# Editing an antibody Fv against an Aquimarina DUF4248 domain-containing protein

Target, a DUF4248 domain-containing protein from Aquimarina: MSGTIGKTNKRYKAVSKTVLHQAYQCSPYTFRQWIKKINRKLGSYSGGLYTPKQVKIIIDHLGEPPLLEDVIYQSKY

Starting Fv, numbered sequentially along each chain: VH: DVKLQESGGGLVQPGGSLKLSCAASGFTLDDDQYSWVRQTPEKRLEWVAYISTGDGSTYYPDTVKGRFTISRDNAKNTLYLQMNSLKEDTAMYYCARKTLYGRYGLVMDVWGAGTTVTVSS VL: DIQMTQSPSSLSASLGGKVTITCKASQDIYKRVAWYQHKPGKGPRLLIHYASRLQPGIPSRFSGSGSGRDYSFSISNLEPEDIATYYCLQYYNPYTFGGGTKLEIK

The predicted pose of the binder on its target:
């Protein structure tokens, strides 16, 4: 795993579309509408998961979801 | 100055058709999402159509599905509602722009003043 | 479909007073509630979204709160310009308006 410690305290998981829209507490239909403007930037959804990079792009667009713990590795000093 | 203005309302007989227009000024239609909402004579507000950005997917409640068609013409900066087989559709019709407020959701924030459709024999 | 039960259907209050309107959803809607002001001859005006977030330019005498199924909207320091009909909207899936509340100022 290559992450930049100290730049942010959060590292994003690879997560399914289902995990992601549930973290945002919205329907899958609503979530699809929320991300339409960034679909080109996101690229393809393959293997049943968004990559950590794709998850970051979504969070940069929407802000952090209410259930953030479902999409990050938590730091526990 | 951001505005939406509906037009094309009028009196129509049952079974007839009308096409409503919604002209945008002060912004362009191309990247936002839009809805048509109507206010019935009983003062209830009902969503009747919306069109998504990008692929232009359209959505309708069962009450109008198959009879109403939402579309847009980005070159004319205008949203349309084609209404066919009119029946209990008398209402004030509004168009509205939806804005994404991040994780808080898509909310209709800019509305036109409305155009009246009356269906009577 | 998600139903929104808004009450009261009408109310009357004095200038400078405070009123509270409620909406109850038929299921959890995760604060996806907006409040609109509607005056004759105009389109609805968005006041509040996400249960409690004021739109830019809306006076702080308008407020909203709630979670789960139960949501409230209040206007304090009532002014004559507040005469209108007010609607809640759930926008969790897809869109349902409350029945409206007609506000009169006596």

All structures here are computer models, and the effects on binding are predicted from them rather than measured.

## Design 1: VH G102D/R103L and VL Y92H

In CDR-H3, VH G102 grazes target W34 and L62, while VH R103 packs against target Y24 and hydrogen-bonds to the L62 and E64 backbone. VL Y92, in CDR-L3, contacts target C26 and T30.

Predicted affinity decreases, and no reliable pose emerges. Leucine lacks arginine's reach and side-chain hydrogen bonding, which may matter, but any of the edits could be responsible.

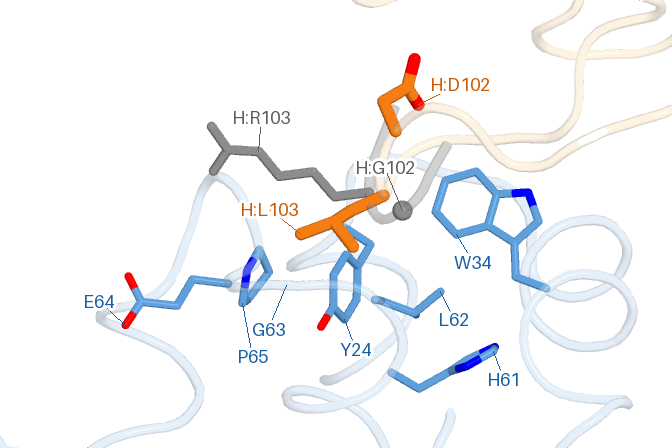
VH R103L/G102D overlaid on the earlier pose near target Y24, W34, L62 and E64, with old side chains gray, new ones orange and target residues blue. In every panel, a dashed line is a polar contact in that particular model; the text follows the consensus of the predictions, so the two can differ.

## Design 2: VH D31E/G102Y and VL R32H

VH D31, in CDR-H1, rests against target K37 and bonds to it through its backbone. VH G102 skims target W34 and L62. VL R32, in CDR-L1, hydrogen-bonds to the backbone of target Y24 and Q25.

The combination decreases predicted affinity. Its placement is too uncertain for contacts to explain why.

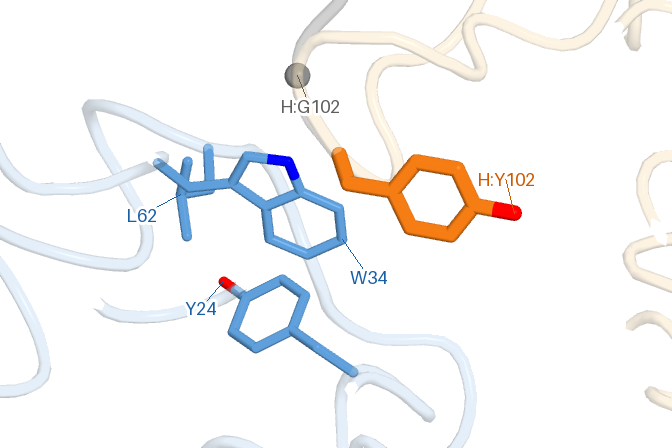
VH G102Y with target Y24, W34 and L62.

## Design 3: VH Y50L/D55W and VL Y92L

In CDR-H2, VH Y50 packs against and hydrogen-bonds to target Y29, and VH D55 forms a salt bridge with target K36. VL Y92 lies against target C26.

Predicted affinity decreases, with no dependable pose. Leucine has no hydroxyl and tryptophan no negative charge, so lost polar pairings are a plausible cause.

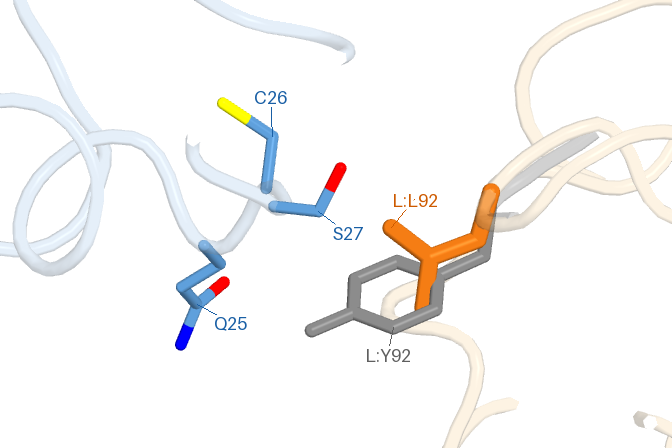
VL Y92L overlaid on the earlier pose beside target Q25, C26 and S27.

## Design 4: VH D31L/Q33T and VL Y30L

VH D31 contacts target K37, and VH Q33 hydrogen-bonds to the backbone of the target's own Q33. VL Y30, in CDR-L1, leans on target Q25.

Here predicted affinity decreases and the binding mode is unresolved. Threonine may be too short to replace glutamine, and leucine removes an acid near a lysine. The starting Fv remains the working design.

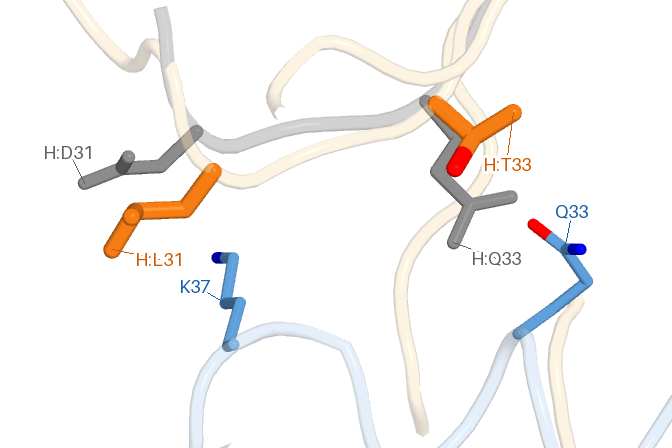
VH D31L/Q33T overlaid on the earlier pose near target Q33 and K37.

## Design 5: VL R32H/N93H

VL R32 bonds to the backbone of target Y24 and Q25. VL N93, in CDR-L3, only brushes target S27.

Predicted affinity increases, making this the working design. VL H32 sits loosely by target Q25 and W34, and VL H93 packs against target Y29, which VH Y50 largely releases. The new ring contact may help, but with hydrogen bonds lost, the contacts do not fully explain the gain. Evidently R32H, also present in design 2, can be accommodated.

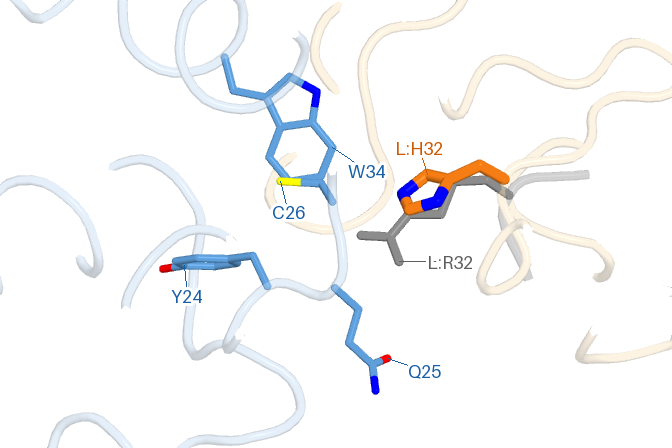
VL R32H with target Y24, Q25, C26 and W34.

## Design 6: VH V107L and VL H93D

VH V107, in CDR-H3, has no persistent target contact. VL H93 lies against target Y29.

There is a large decrease in predicted affinity, and the model cannot settle on a pose. A bigger residue at VH 107 might disturb the loop from within, though this pair alone cannot separate the edits.

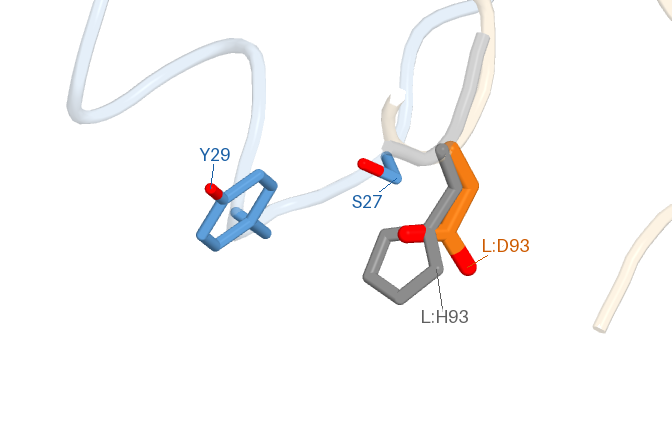
VL H93D overlaid on the earlier pose near target S27 and Y29.

## Design 7: VL S52D/Y91D/H93D

VL S52, in CDR-L2, makes no lasting target contact. In CDR-L3, VL Y91 grazes target T30 and VL H93 packs against target Y29.

Predicted affinity increases sharply, and all three edits join the working design. VL D93 packs against and hydrogen-bonds to target S27, while VL D52 stays out of contact and VL D91 remains marginal. VL H32 gains a bond to the target Q25 backbone, and VL Y92 adds packing on Q25 and a backbone bond with S27. VH S52 loses its bond to target K36.

The light chain appears to seat better on the target's Q25–S27 loop, and added acids may suit this lysine-rich protein. No single edit can claim the gain, but V107L now looks the likelier problem in design 6.

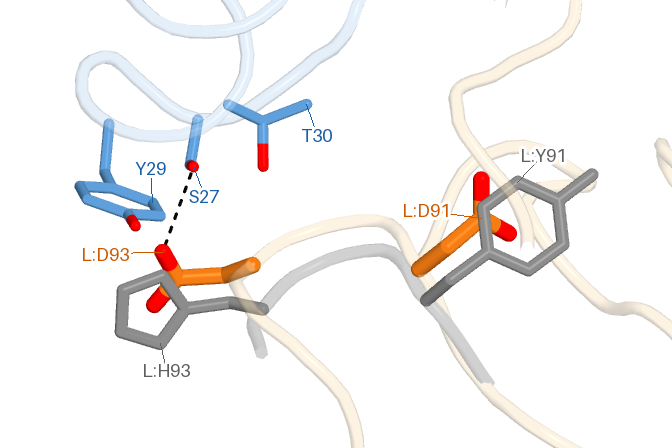
VL H93D/Y91D with target S27, Y29 and T30.

## Design 8: VH S52G and VL Y30H/P94T

VH S52, in CDR-H2, hydrogen-bonds to target Q33 and packs against K36. VL Y30 rests on target Q25, and VL P94, in CDR-L3, on target Y29.

The result is a steep decrease in predicted affinity. The pose shifts, and none of the new residues holds a steady contact. Weakening three separate supports at once may unseat the Fv.

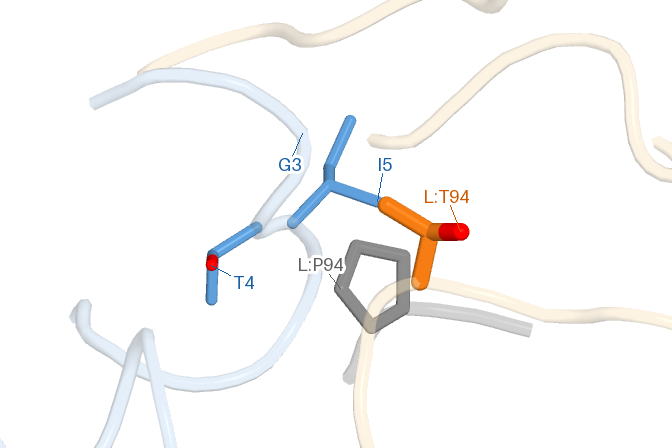
VL P94T with target G3, T4 and I5, the old binder overlaid on the new pose.

## Design 9: VH Q33F/G102K

VH Q33 bonds to the backbone of target Q33, and VH G102 lightly touches target W34 and L62.

Predicted affinity decreases substantially. VH F33 packs against target Q33, K36 and K37 but cannot make the side-chain hydrogen bond. VH K102 packs on target L62 and bonds to the D60 backbone, while VH R103 loses target Y24, P66 and the E64 backbone. The new contacts apparently do not repay those losses.

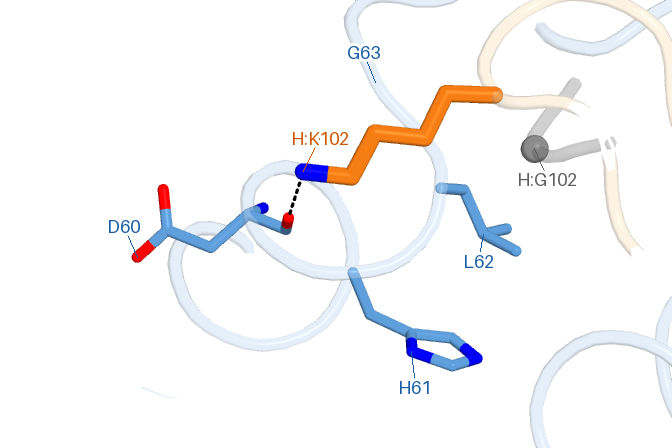
VH G102K with target D60, H61, L62 and G63.

## Design 10: VH Y50D/D55T/L106Y

VH Y50 now only skims target Y29. VH D55 pairs with target K36, and VH L106, in CDR-H3, packs against target Q33 and W34.

These edits decrease predicted affinity. VH D50 and Y106 keep their predecessors' contacts, but VH T55 merely packs against target K36, and VH R103 loses its bond to target E64. Losing the salt bridge is a likely contributor, consistent with design 3.

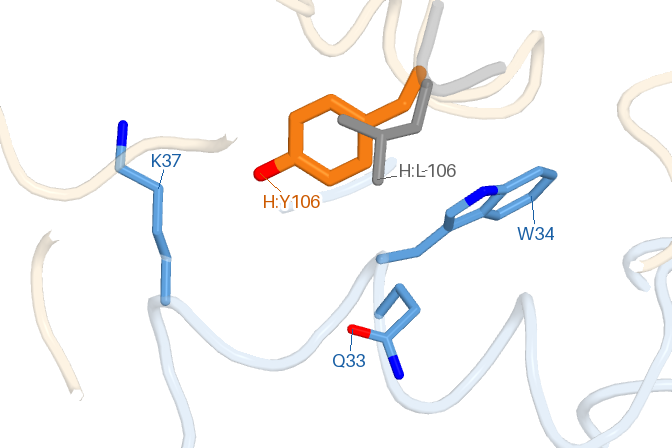
VH L106Y with target Q33, W34 and K37.

## Design 11: VH G102K/R103Y and VL H32Y

VH G102 brushes target W34 and L62. VH R103 packs against target Y24 and P66 and bonds to the L62 and E64 backbone. VL H32 contacts target W34 and the Q25 backbone.

Predicted affinity decreases markedly, leaving no trustworthy pose. Rigid tyrosines may be unable to reproduce the backbone hydrogen bonds of the arginine and histidine they replace.

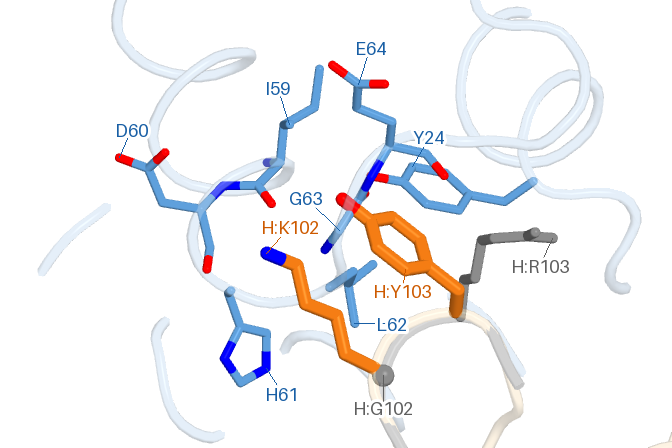
VH R103Y/G102K overlaid on the earlier pose near target Y24, D60, L62 and E64.

## Design 12: VH L100Q/L106W and VL Y92L

In CDR-H3, VH L100 packs against target W34, H61 and L62, and VH L106 against target Q33 and W34. VL Y92 covers target Q25 through S27, with its backbone bonding to S27 and T30.

A large decrease in predicted affinity follows, without a credible pose. Glutamine brings polarity to a largely hydrophobic patch and tryptophan may crowd it, while VL 92 loses its ring.

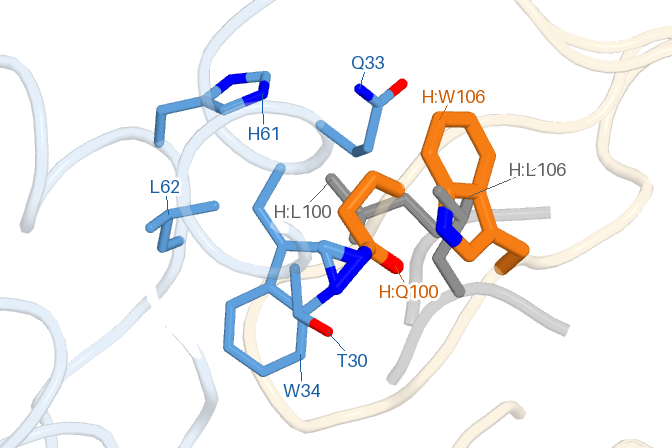
VH L100Q/L106W with target Q33, W34, H61 and L62.

## Design 13: VH D55W and VL Y92Q/P94E

VH D55 makes the salt bridge to target K36. VL Y92 lies along target Q25–S27, and VL P94 meets target Y29.

Predicted affinity decreases strongly, and the Fv's position is uncertain. Probable costs include the missing salt bridge and polar side chains where two rings provided packing.

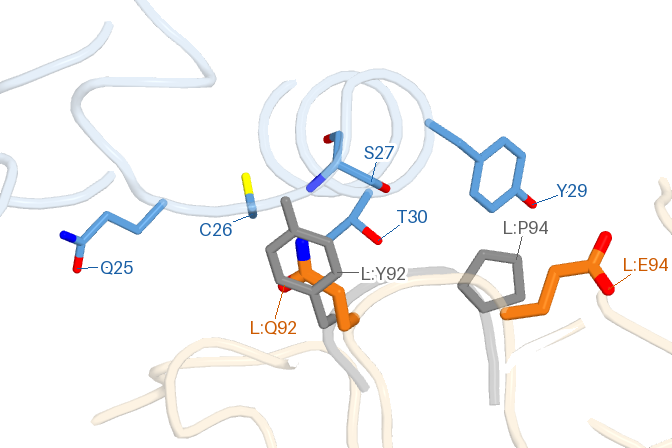
VL Y92Q/P94E overlaid on the earlier pose near target Q25, C26, S27 and Y29.

## Design 14: VH Y59V/L106Y and VL Y92K

VH Y59, in CDR-H2, packs against target Y29, and VH L106 against target Q33 and W34. VL Y92 spans target Q25–S27 and bonds to T30.

The edits bring a major decrease in predicted affinity. VH V59 and Y106 retain their partners, but VL K92 only grazes target Q25 and T30, and VL H32 loses its Q25 bond. VH Q33 trades its backbone bond for one to the target Q33 side chain, and VH S52 regains its bond to target K36.

The clearest loss is around VL 92. Its hydrogen bonds came from the backbone, so the tyrosine ring may be what holds that backbone in position.

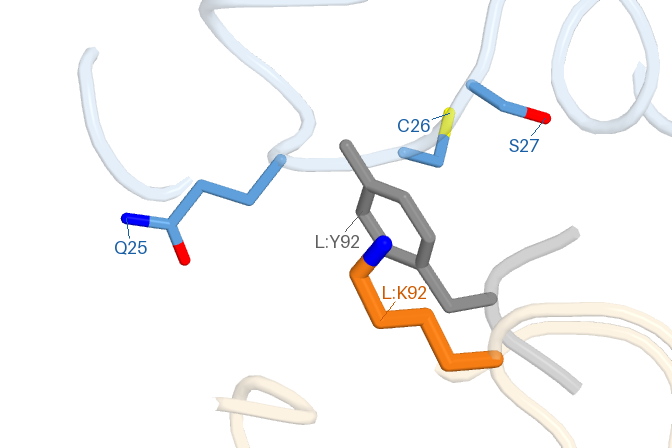
VL Y92K with target Q25, C26 and S27.

## Design 15: VH G102Q/R103T and VL Y30F

VH G102 skims target W34 and L62, VH R103 contacts target Y24, L62, E64 and P66, and VL Y30 rests on target Q25.

Predicted affinity decreases greatly, and no convincing pose forms. Threonine is probably too short to span arginine's partners. This fits designs 1 and 11, although both also changed VH 102.

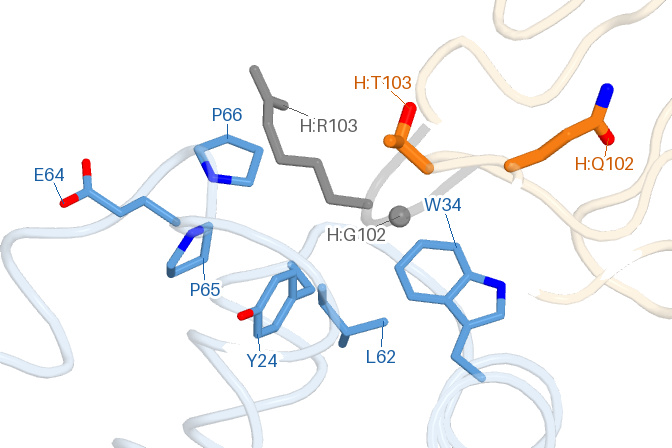
VH R103T/G102Q overlaid on the earlier pose near target Y24, L62, E64 and P66.

## Design 16: VH T99V/G102K and VL P94I

VH T99, in CDR-H3, has no consistent target contact. VH G102 grazes target W34 and L62, and VL P94 packs against target Y29.

Predicted affinity increases, and these edits enter the working design. VH V99 remains out of contact, VH K102 packs against target L62, and VL I94 stays on target Y29. Lysine's long aliphatic stem and isoleucine's branched chain plausibly suit those surfaces, though credit cannot be divided.

VH R103 keeps its contacts this time. The decreases in designs 9 and 11 therefore seem to depend on the edits accompanying G102K.

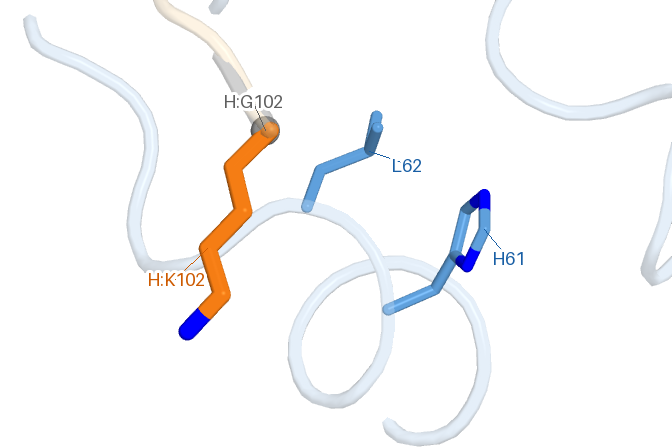
VH G102K with target H61 and L62.

## Design 17: VH S57A/G105L and VL Y92D

VH S57, in CDR-H2, hydrogen-bonds to target K36. VH G105, in CDR-H3, brushes target W34. VL Y92 packs along target Q25–S27.

Predicted affinity decreases considerably, with no well-defined pose. Alanine removes a hydroxyl, leucine may not fit in glycine's space, and aspartate cannot supply tyrosine's broad surface. Any of these could contribute.

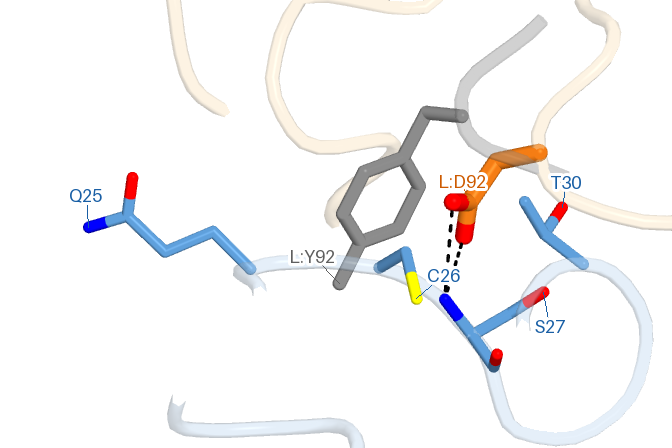
VL Y92D with target Q25, C26, S27 and T30.

## The final design and what this target favors

Design 16 is the best overall, carrying VH T99V/G102K and VL R32H/S52D/Y91D/N93D/P94I. Its predicted affinity is far above the start's, and its interface is modelled with confidence.

Final sequence: VH: DVKLQESGGGLVQPGGSLKLSCAASGFTLDDDQYSWVRQTPEKRLEWVAYISTGDGSTYYPDTVKGRFTISRDNAKNTLYLQMNSLKEDTAMYYCARKVLYKRYGLVMDVWGAGTTVTVSS VL: DIQMTQSPSSLSASLGGKVTITCKASQDIYKHVAWYQHKPGKGPRLLIHYADRLQPGIPSRFSGSGSGRDYSFSISNLEPEDIATYYCLQDYDIYTFGGGTKLEIK

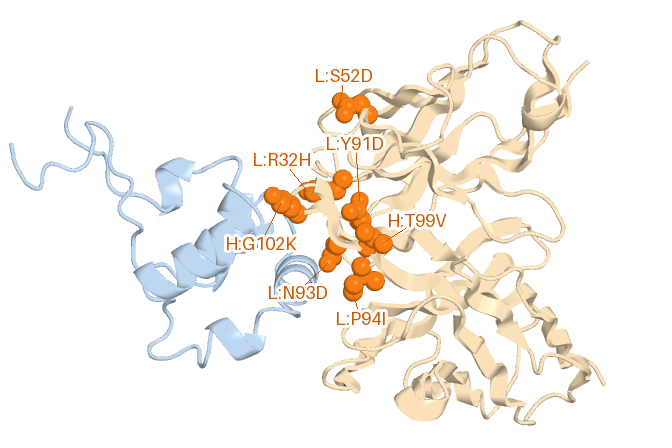
The final complex, with the target pale blue, the binder pale orange and side chains that differ from the start as orange spheres.

Around target W34, H61 and L62, the predictions favor aliphatic packing from VH L100, L106 and K102. They also favor the long arginine at VH 103, which touches target Y24, W34 and P66 and bonds to the L62 and E64 backbone.

Target K36 and K37 suit acids and small polar groups. VH D55 and S57 engage K36, VH D31 and D32 engage K37, and VH Q33 bonds to the target backbone nearby.

Along target Q25–T30, the favored arrangement is tyrosine at VL 30 and 92, histidine at VL 32 and aspartate at VL 93, with VL I94 and VH Y59 packing against target Y29.

The predictions argue against replacing VL Y92 or VH R103, removing the charge at VH 55, enlarging VH 106, or putting a polar residue at VH 100 or VL 94. Each of these changes came with other edits, so these are patterns across combinations rather than isolated effects.